Researcher: The target is phosphoribosylglycinamide formyltransferase from the Terrabacteria group.

Target sequence: MPNEVERIRALCLALPGVTEKLSHGEPTWFVKKSFVMFADHHHDDRLAFWCACTPEMQQAMIAAEPAKFFKPPYVGVRGWLGVYLDVPVDWDEVGDIVRQAYLLIAPKKLADQVT

Starting minibinder: SPELARRHKALVKRGLRLMVQVHRTEQDIEELEAALAAGEPGPGEKAAAVPRDKATLKRLKAERDQTLQDYVQTGQMMLAEEAAQ

Co-folded model of the target and the binder:
């Protein structure tokens, strides 16, 4: 059931200037650059999404809650955060994570519209 | 415990907020540096009330440095909370 992808899509598309297209076979959301990529069994047997973050927060969040967060391949070295969706999900927290990923990537004019 | 969970959530929210605040202040610094390199603002009617000068740039950089320090400390507190479990 693709309910999780529709929820992530809704959170992303609610933000200004966001577009969606496939990247490596996965729905991916952009504000000039990608900030969220869906990861449905993409490189493992898990349902997840990857999002822009920082190395410091990535490491801290994973250390604190390894059942919920992980370091994704390829982009993880740049501080992207993997978020599991096949465990109980705090959708308010996911909303915050998606919004912060957007604000890290968005040009200033678009980011200003969200604050 | 509910108290521990509430404290953890507050640290995560603070860390995420500080992460973005550092980034956004860096955008303001870049914009001001570009404005200073491009020269003086237009006539007074078009000039913003916000000063575009080197003192403002110094203040923004100090703000960015302080916010970054708070962000790093927040991450350390999250790790220390986990180690105490």
């Amino acid at each position: 059931m693709p309910n999780e992808v529709e929820r992530i899509r809704a959170l992303c598309l609610a933000l200004p200037g966001v577009t969606e297209k496939l990247s490596h076979g996965e729905p991916t959301w952009f504000v000039k650059k990608s900030f969220v990529m869906f990861a449905d069994h993409h490189h493992d047997d898990r349902l997840a999404f990857w999002c822009a973050c920082t190395p410091e927060m990535q490491q801290a969040m994973i250390a604190a809650e390894p059942a919920k967060f992980f370091k994704p391949p390829y982009v993880g070295v740049r501080g992207w955060l993997g978020v599991y969706l096949d465990v109980p999900v705090d959708w308010d927290e996911v909303g915050d994570i998606v919004r912060q990923a957007y604000l890290l990537i968005a040009p200033k004019k678009l980011a200003d519209q969200v604050t | 415990s509910p108290e521990l969970a509430r404290r953890h959530k507050a640290l995560v929210k603070r860390g995420l907020r500080l992460m973005v605040q550092v980034h956004r202040t860096e955008q303001d610094i870049e914009e001001l540096e570009a404005a200073l390199a491009a020269g003086e603002p237009g006539p007074g009617e078009k000039a913003a009330a916000v000063p575009r000068d080197k003192a403002t740039l110094k203040r923004l950089k100090a703000e960015r440095d302080q916010t970054l320090q708070d962000y790093v400390q927040t991450g350390q507190m999250m790790l220390a909370e986990e180690a105490a479990q």

Modeller: Every structure and binding outcome here is a computed prediction, and none comes from an experiment.

Researcher: The first trial makes Asp65Lys and Gly75Arg in the binder's second helix. Asp65 has no lasting contact with the target, and Gly75 only grazes the target's Ala60. What happens?

Modeller: Predicted affinity increases greatly, and both changes enter the parent sequence. Arg75 lies against the target's Glu56, Met57 and Ala60, while the binder's Tyr71 gives up its contact with Glu56 and its hydrogen bond to the Met57 backbone. Arginine plausibly covers surface that glycine leaves bare, and it favors a helix more. Lys65 makes no lasting contact, but the two changes are not separated, so neither can take the credit.

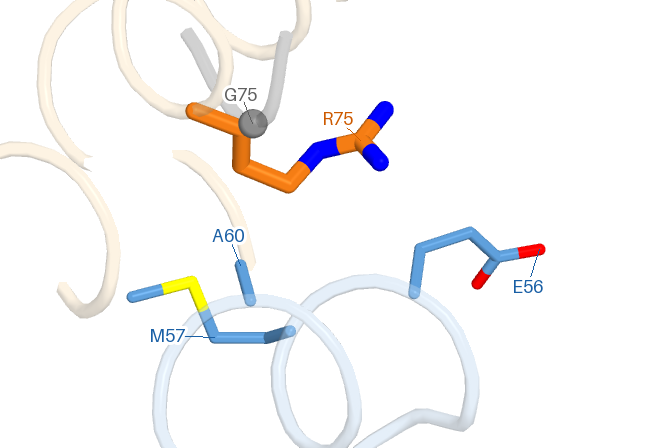
Gly75Arg beside the target's Glu56, Met57 and Ala60, with the old residue gray, the new one orange and target residues blue. Here and below, any dashes link polar atoms that lie close in one sampled model; the text counts only contacts that most of the models share.

Researcher: What about Met78Arg with Glu82Met? On the second helix, Met78 rests on the target's Met57, Ala60 and Met61, and Glu82 on its Ala64.

Modeller: The pair is expected to hurt badly, and no reliable binding arrangement emerges. A charge on that nonpolar patch may be costly, though Glu82Met could also contribute.

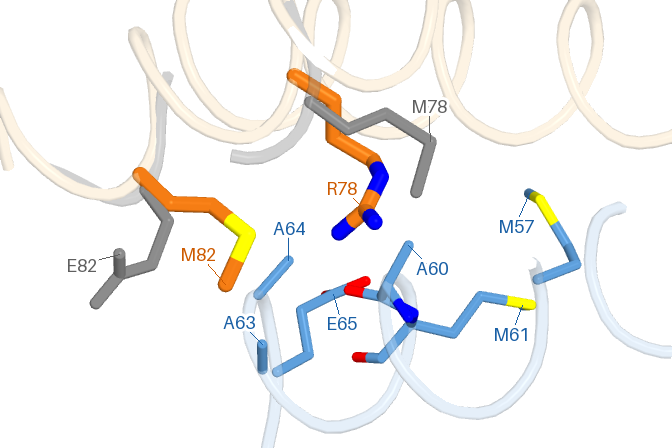
Met78Arg and Glu82Met, overlaid on the parent's pose, near the target's Met57, Ala60, Met61 and Ala64.

Researcher: In the first helix, His23 touches the target's Leu104 and hydrogen-bonds to its backbone. How does His23Ile fare?

Modeller: Predicted affinity falls sharply, and the binder's placement becomes uncertain. Isoleucine offers nonpolar surface but has no side-chain group for that hydrogen bond, which suggests that the bond or the ring's shape matters.

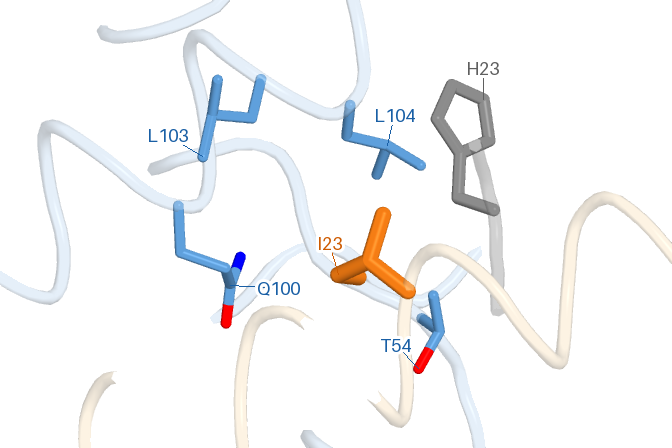
His23Ile near the target's Gln100, Leu103 and Leu104.

Researcher: Leu16, on the same helix, sits against the target's Met57, Ile97 and Gln100. What does Leu16Glu do?

Modeller: The predicted effect is strongly negative, with no dependable model of the complex. Glutamate would have to shed water to enter a largely nonpolar site, probably with little in return.

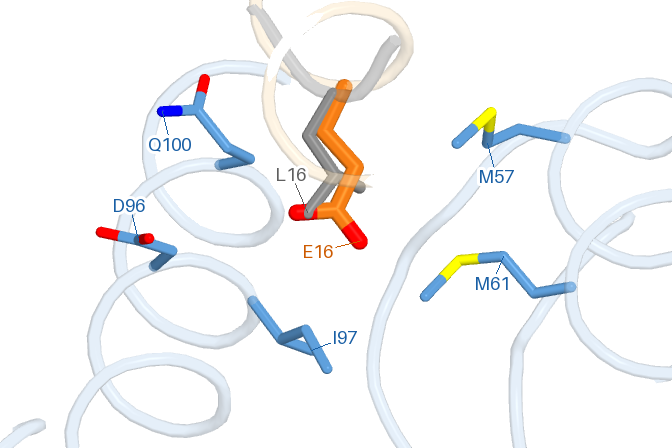
Leu16Glu, overlaid on the parent's pose, among the target's Met57, Met61, Ile97 and Gln100.

Researcher: Take Val12Trp with Tyr71His. The binder's Val12 brushes the target's Met57, Met61, Glu65 and Glu93, while Tyr71 hydrogen-bonds to the target's Thr54 and touches Met57.

Modeller: Together they are predicted to be very harmful, and the binder finds no convincing position. Tryptophan may crowd the interface, or histidine may fail to reach as far as tyrosine. This trial cannot distinguish the two.

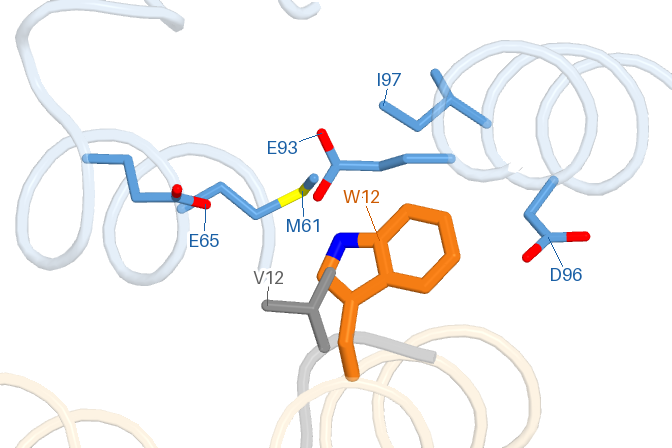
Val12Trp near the target's Met61, Glu65 and Glu93.

Researcher: And Leu16Tyr, replacing the leucine that meets the target's Met57, Ile97 and Gln100?

Modeller: The modelled interaction gets much weaker, leaving no trustworthy pose. Tyrosine's rigid ring and polar hydroxyl probably fit poorly in the space leucine occupies.

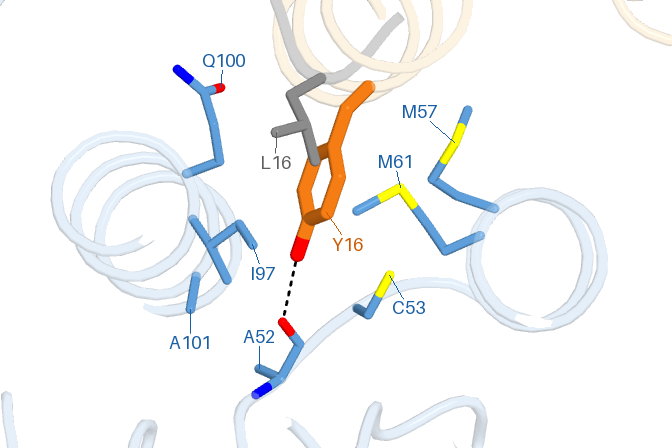
Leu16Tyr among the target's Cys53, Met57, Met61, Ile97 and Gln100.

Researcher: How about Gly15Tyr with Met78Leu? The binder's Gly15 just reaches the target's Met57, and Met78 covers Met57, Ala60 and Met61.

Modeller: Predicted affinity decreases steeply. Tyr15 settles against the target's Met57, but Leu78 has no lasting contact. The binder's Tyr71 and Arg75 gain contact with the target's Ala64, while the His8 and Tyr71 hydrogen bonds to the target's Glu65 and Thr54 disappear, as does the salt bridge from the binder's Arg24 to the target's Asp112. The added ring may displace the second helix, or leucine may lack methionine's reach.

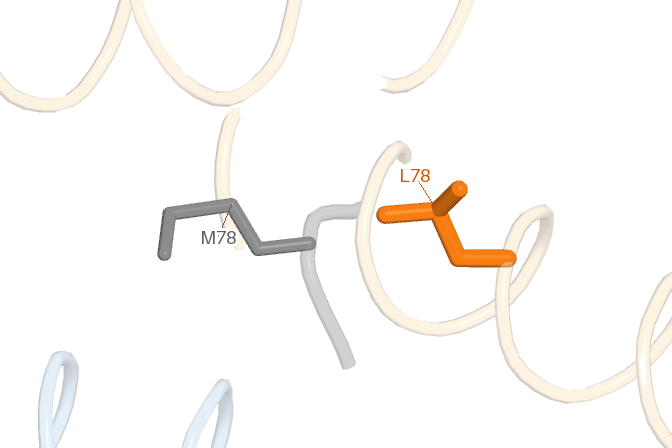
Met78Leu, with the old binder overlaid on the new pose and no target residue close enough to draw.

Researcher: The next trial pairs Lys9Asn with His23Val. The binder's Lys9 forms a salt bridge with the target's Asp90, and His23 touches and hydrogen-bonds to Leu104.

Modeller: This is expected to hurt severely, and the predicted placement is unreliable. Asparagine lacks the charge for the salt bridge, and valine, like isoleucine, cannot make the hydrogen bond. The change at 23 might be enough by itself, but it is not isolated here.

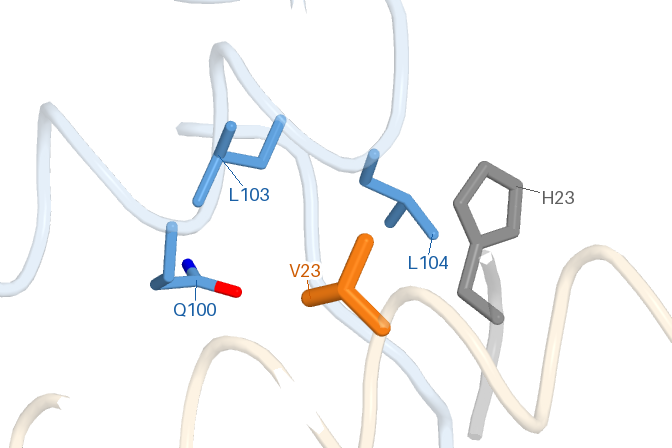
His23Val near the target's Gln100, Leu103 and Leu104.

Researcher: What does Leu16Phe do at the site formed by the target's Met57, Ile97 and Gln100?

Modeller: The predicted effect is large and negative. Phe16 touches the target's Cys53, Met57, Met61 and Gln100, but the binder shifts. Its His8 leaves the target's Glu65, and its Lys9 loses the salt bridge to Asp90. Even without a hydroxyl, the ring seems to fit only at the expense of contacts further along the helix.

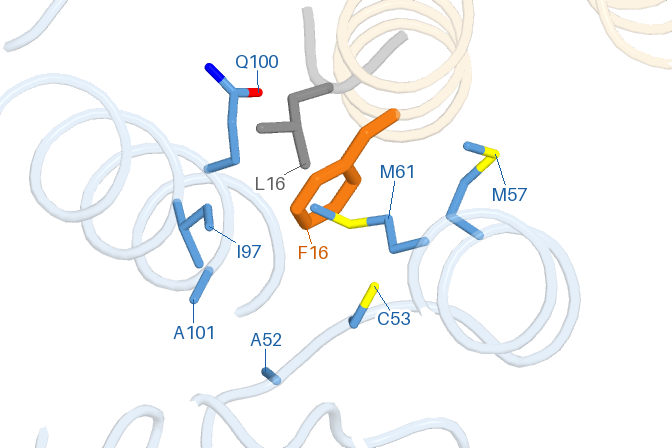
Leu16Phe among the target's Cys53, Met57, Met61 and Gln100.

Researcher: And if Leu16Trp replaces that same leucine against the target's Met57, Ile97 and Gln100?

Modeller: The modelled interaction gets far weaker. Trp16 keeps those neighbors and reaches the target's Cys53, Met61 and Leu81. The binder's His8, Val12 and Asp28 gain contacts with the target's Ala64, Met61 and Lys108, respectively. However, His8 loses its hydrogen bond to Glu65, and the binder's Met19 leaves the target's Cys53. Touching more of the target apparently does not make up for disturbing the surrounding fit.

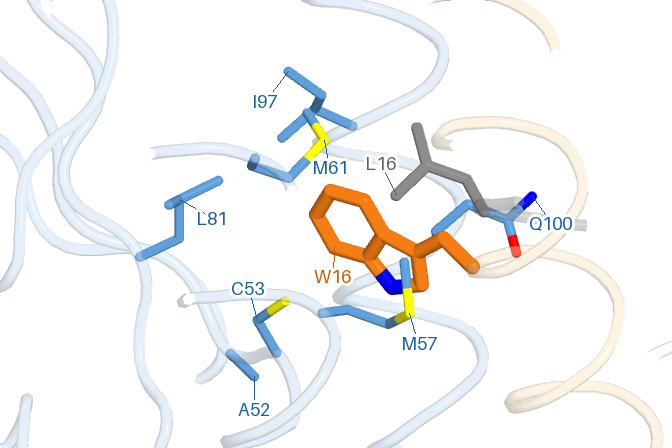
Leu16Trp among the target's Cys53, Met57, Met61, Leu81, Ile97 and Gln100.

Researcher: Consider Leu16Val with Gln27Met. The binder's Leu16 contacts the target's Met57, Ile97 and Gln100, while Gln27 only skims Ala106.

Modeller: Predicted affinity drops heavily, and no clear binding mode remains. Valine may be too short to fill the site. That would fit a preference for leucine's size and shape, although Gln27Met could share the blame.

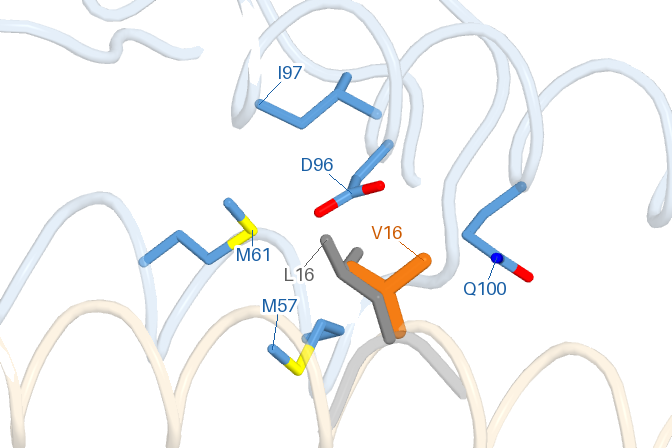
Leu16Val, overlaid on the parent's pose, near the target's Met57, Ile97 and Gln100.

Researcher: What about Met19Tyr with Arg24Gln? In the first helix, Met19 nestles among the target's Cys53, Thr54, Met57 and Leu104. Arg24 touches the target's Ala111 and forms a salt bridge with Asp112.

Modeller: The combination is predicted to be very harmful, with the binder's position left unresolved. A stiff ring may not fit where flexible methionine does, and glutamine removes the charge that pairs with Asp112. Either could be responsible.

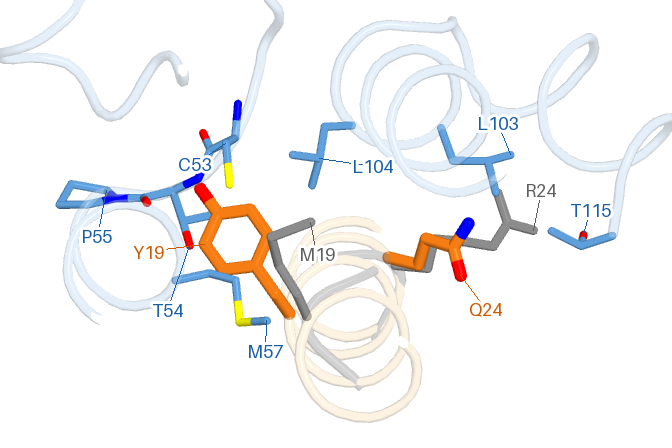
Met19Tyr and Arg24Gln, overlaid on the parent's pose, near the target's Cys53, Thr54, Met57, Leu103 and Leu104.

Researcher: Arg14 is in the binder's first helix and has no lasting contact with the target. How does Arg14Leu turn out?

Modeller: It is expected to help, and it joins the parent sequence. Leu14 makes no lasting contact either, but the pose moves. The binder's Leu16, Met19 and Arg64 gain contacts with the target's Asp96, Gln100 and Glu56, respectively. Its Tyr71 leaves the target's Thr54 and Met57, and its Arg75 leaves Glu56. Leucine may alter how the binder's helices sit together, but the contacts do not establish the cause.

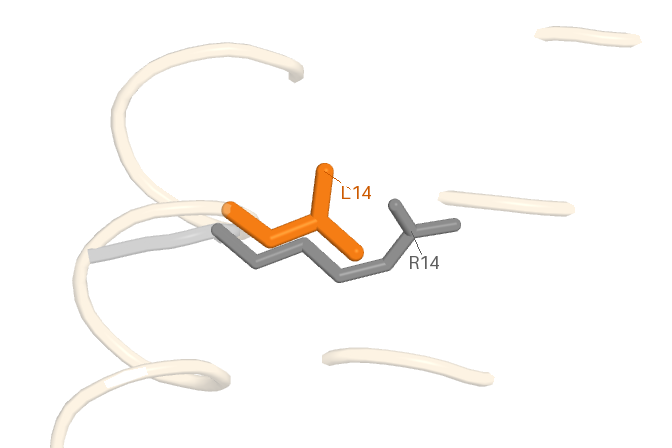
Arg14Leu, with no target residue close enough to draw.

Researcher: On that parent, what do Arg24His and Ala55Val do? The binder's Arg24 now only brushes the target's Leu103 and Ala111, and Ala55, in the second helix, has no regular target contact.

Modeller: Predicted affinity is essentially unchanged, so neither is kept. His24 rests on the target's Leu103 and hydrogen-bonds to its backbone, while Val55 makes no lasting contact. The new bond brings no net predicted gain in this pair.

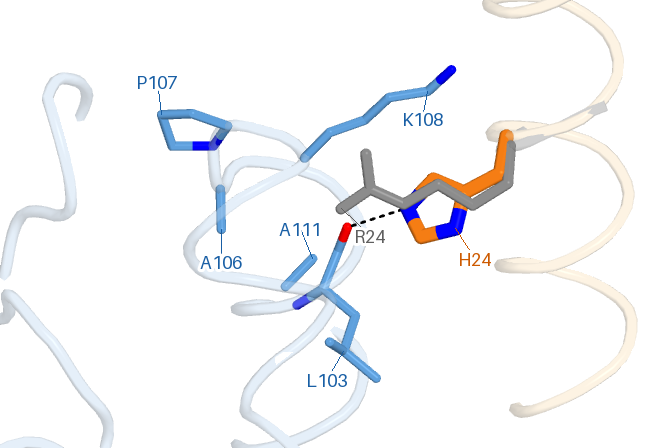
Arg24His near the target's Leu103, Lys108 and Ala111.

Researcher: And Pro2Glu, at the start of the binder's first helix, where proline has no persistent target contact?

Modeller: It is predicted to be harmless but no improvement, so the parent sequence stays. Glu2 does not engage the target either, which probably explains the indifference.

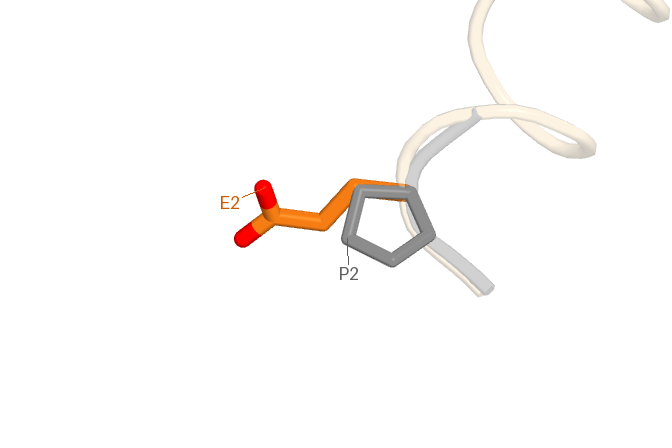
Pro2Glu, with no target residue close enough to draw.

Researcher: Take His23Ile with Tyr71Val. The binder's His23 still touches and hydrogen-bonds to the target's Leu104. Tyr71 now lies across the target's Ala60, Met61 and Ala64 and hydrogen-bonds to Glu65.

Modeller: The modelled interaction weakens greatly, and no credible pose is found. Both side chains lose their ability to hydrogen-bond, and valine covers much less surface than tyrosine. His23Ile alone is already predicted to be very harmful on the previous parent, so this says little about position 71.

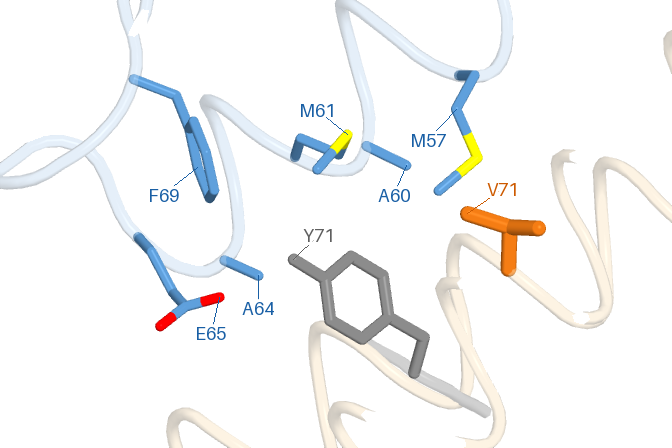
Tyr71Val, overlaid on the parent's pose, near the target's Ala60, Met61, Ala64 and Glu65.

Researcher: What about Arg24His alone, replacing the arginine that grazes the target's Leu103 and Ala111?

Modeller: Predicted affinity decreases. His24 again touches Leu103 and bonds to its backbone, but the binder's Glu31 loses its salt bridge with the target's Lys108, which may outweigh the gain. The contacts do not explain why the version with Ala55Val holds level.

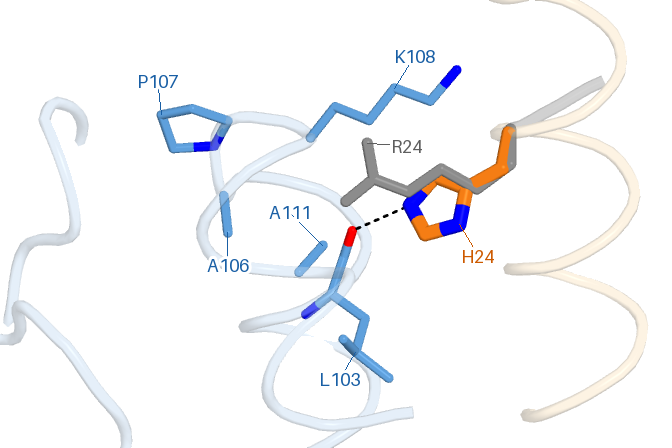
Arg24His on its own, near the target's Leu103, Lys108 and Ala111.

Researcher: How do Val12Tyr and Tyr71Asn fare? The binder's Val12 lightly touches the target's Met57, Met61 and Glu93, while Tyr71 covers Ala60, Met61 and Ala64 and hydrogen-bonds to Glu65.

Modeller: The predicted effect is strongly negative. Tyr12 meets the target's Met61, Glu65, Phe69 and Glu93 and hydrogen-bonds to Glu65, whereas Asn71 only skims Met57. The binder shifts, bringing its Leu16 against the target's Met61 and its Arg75 against Glu56 and Met57. Its His8 loses the bond to Glu65, and its Leu16 and Met19 leave the target's Asp96 and Gln100. A ring at 12 seems unable to stand in for one at 71, though the separate effects are unknown.

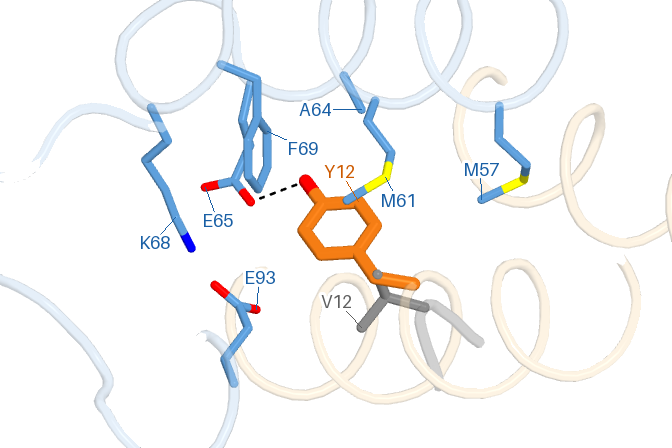
Val12Tyr near the target's Met61, Glu65, Phe69 and Glu93.

Researcher: Which design is best overall?

Modeller: The one carrying Arg14Leu, Asp65Lys and Gly75Arg. Its predicted binding is far stronger than the starting design's, and its interface is modelled with confidence.

Final sequence: SPELARRHKALVKLGLRLMVQVHRTEQDIEELEAALAAGEPGPGEKAAAVPRDKATLKRLKAERKQTLQDYVQTRQMMLAEEAAQ

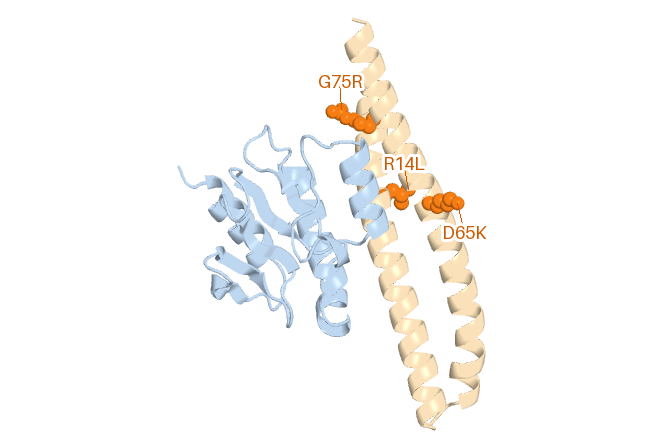
The whole final complex, with the target pale blue, the binder pale orange and the side chains that differ from the start as orange spheres.

Researcher: What does this target want from a binder?

Modeller: The predictions favor a closely fitted nonpolar center on the first helix. The clearest preferences are leucine at binder position 16, against the target's Met57, Ile97 and Gln100, and histidine at 23, bonding to the target's Leu104 backbone. The binder's Met19 and Val20 fill the space between, though neither is changed alone.

Around that center, the best model pairs the binder's Lys13 with the target's Asp96, its Asp28 and Glu31 with Lys108, and its Arg64 with Glu56. The binder's His8 and Tyr71 hydrogen-bond to the target's Glu65. On the second helix, Leu68, Tyr71, Val72 and Arg75 cover the target's helical surface from Glu56 to Ala64 and the adjoining Glu65. Leu14 is favored without a lasting target contact, as is Lys65 together with Arg75.

The predictions argue against glutamate or aromatic rings at 16, branched nonpolar residues at 23, and histidine alone at 24. More tentatively, since the evidence comes from paired changes, they discourage valine at 16, rings at 12, 15 or 19, and smaller residues at 71. Above all, they favor side chains that fit without costing the binder its surrounding hydrogen bonds and salt bridges.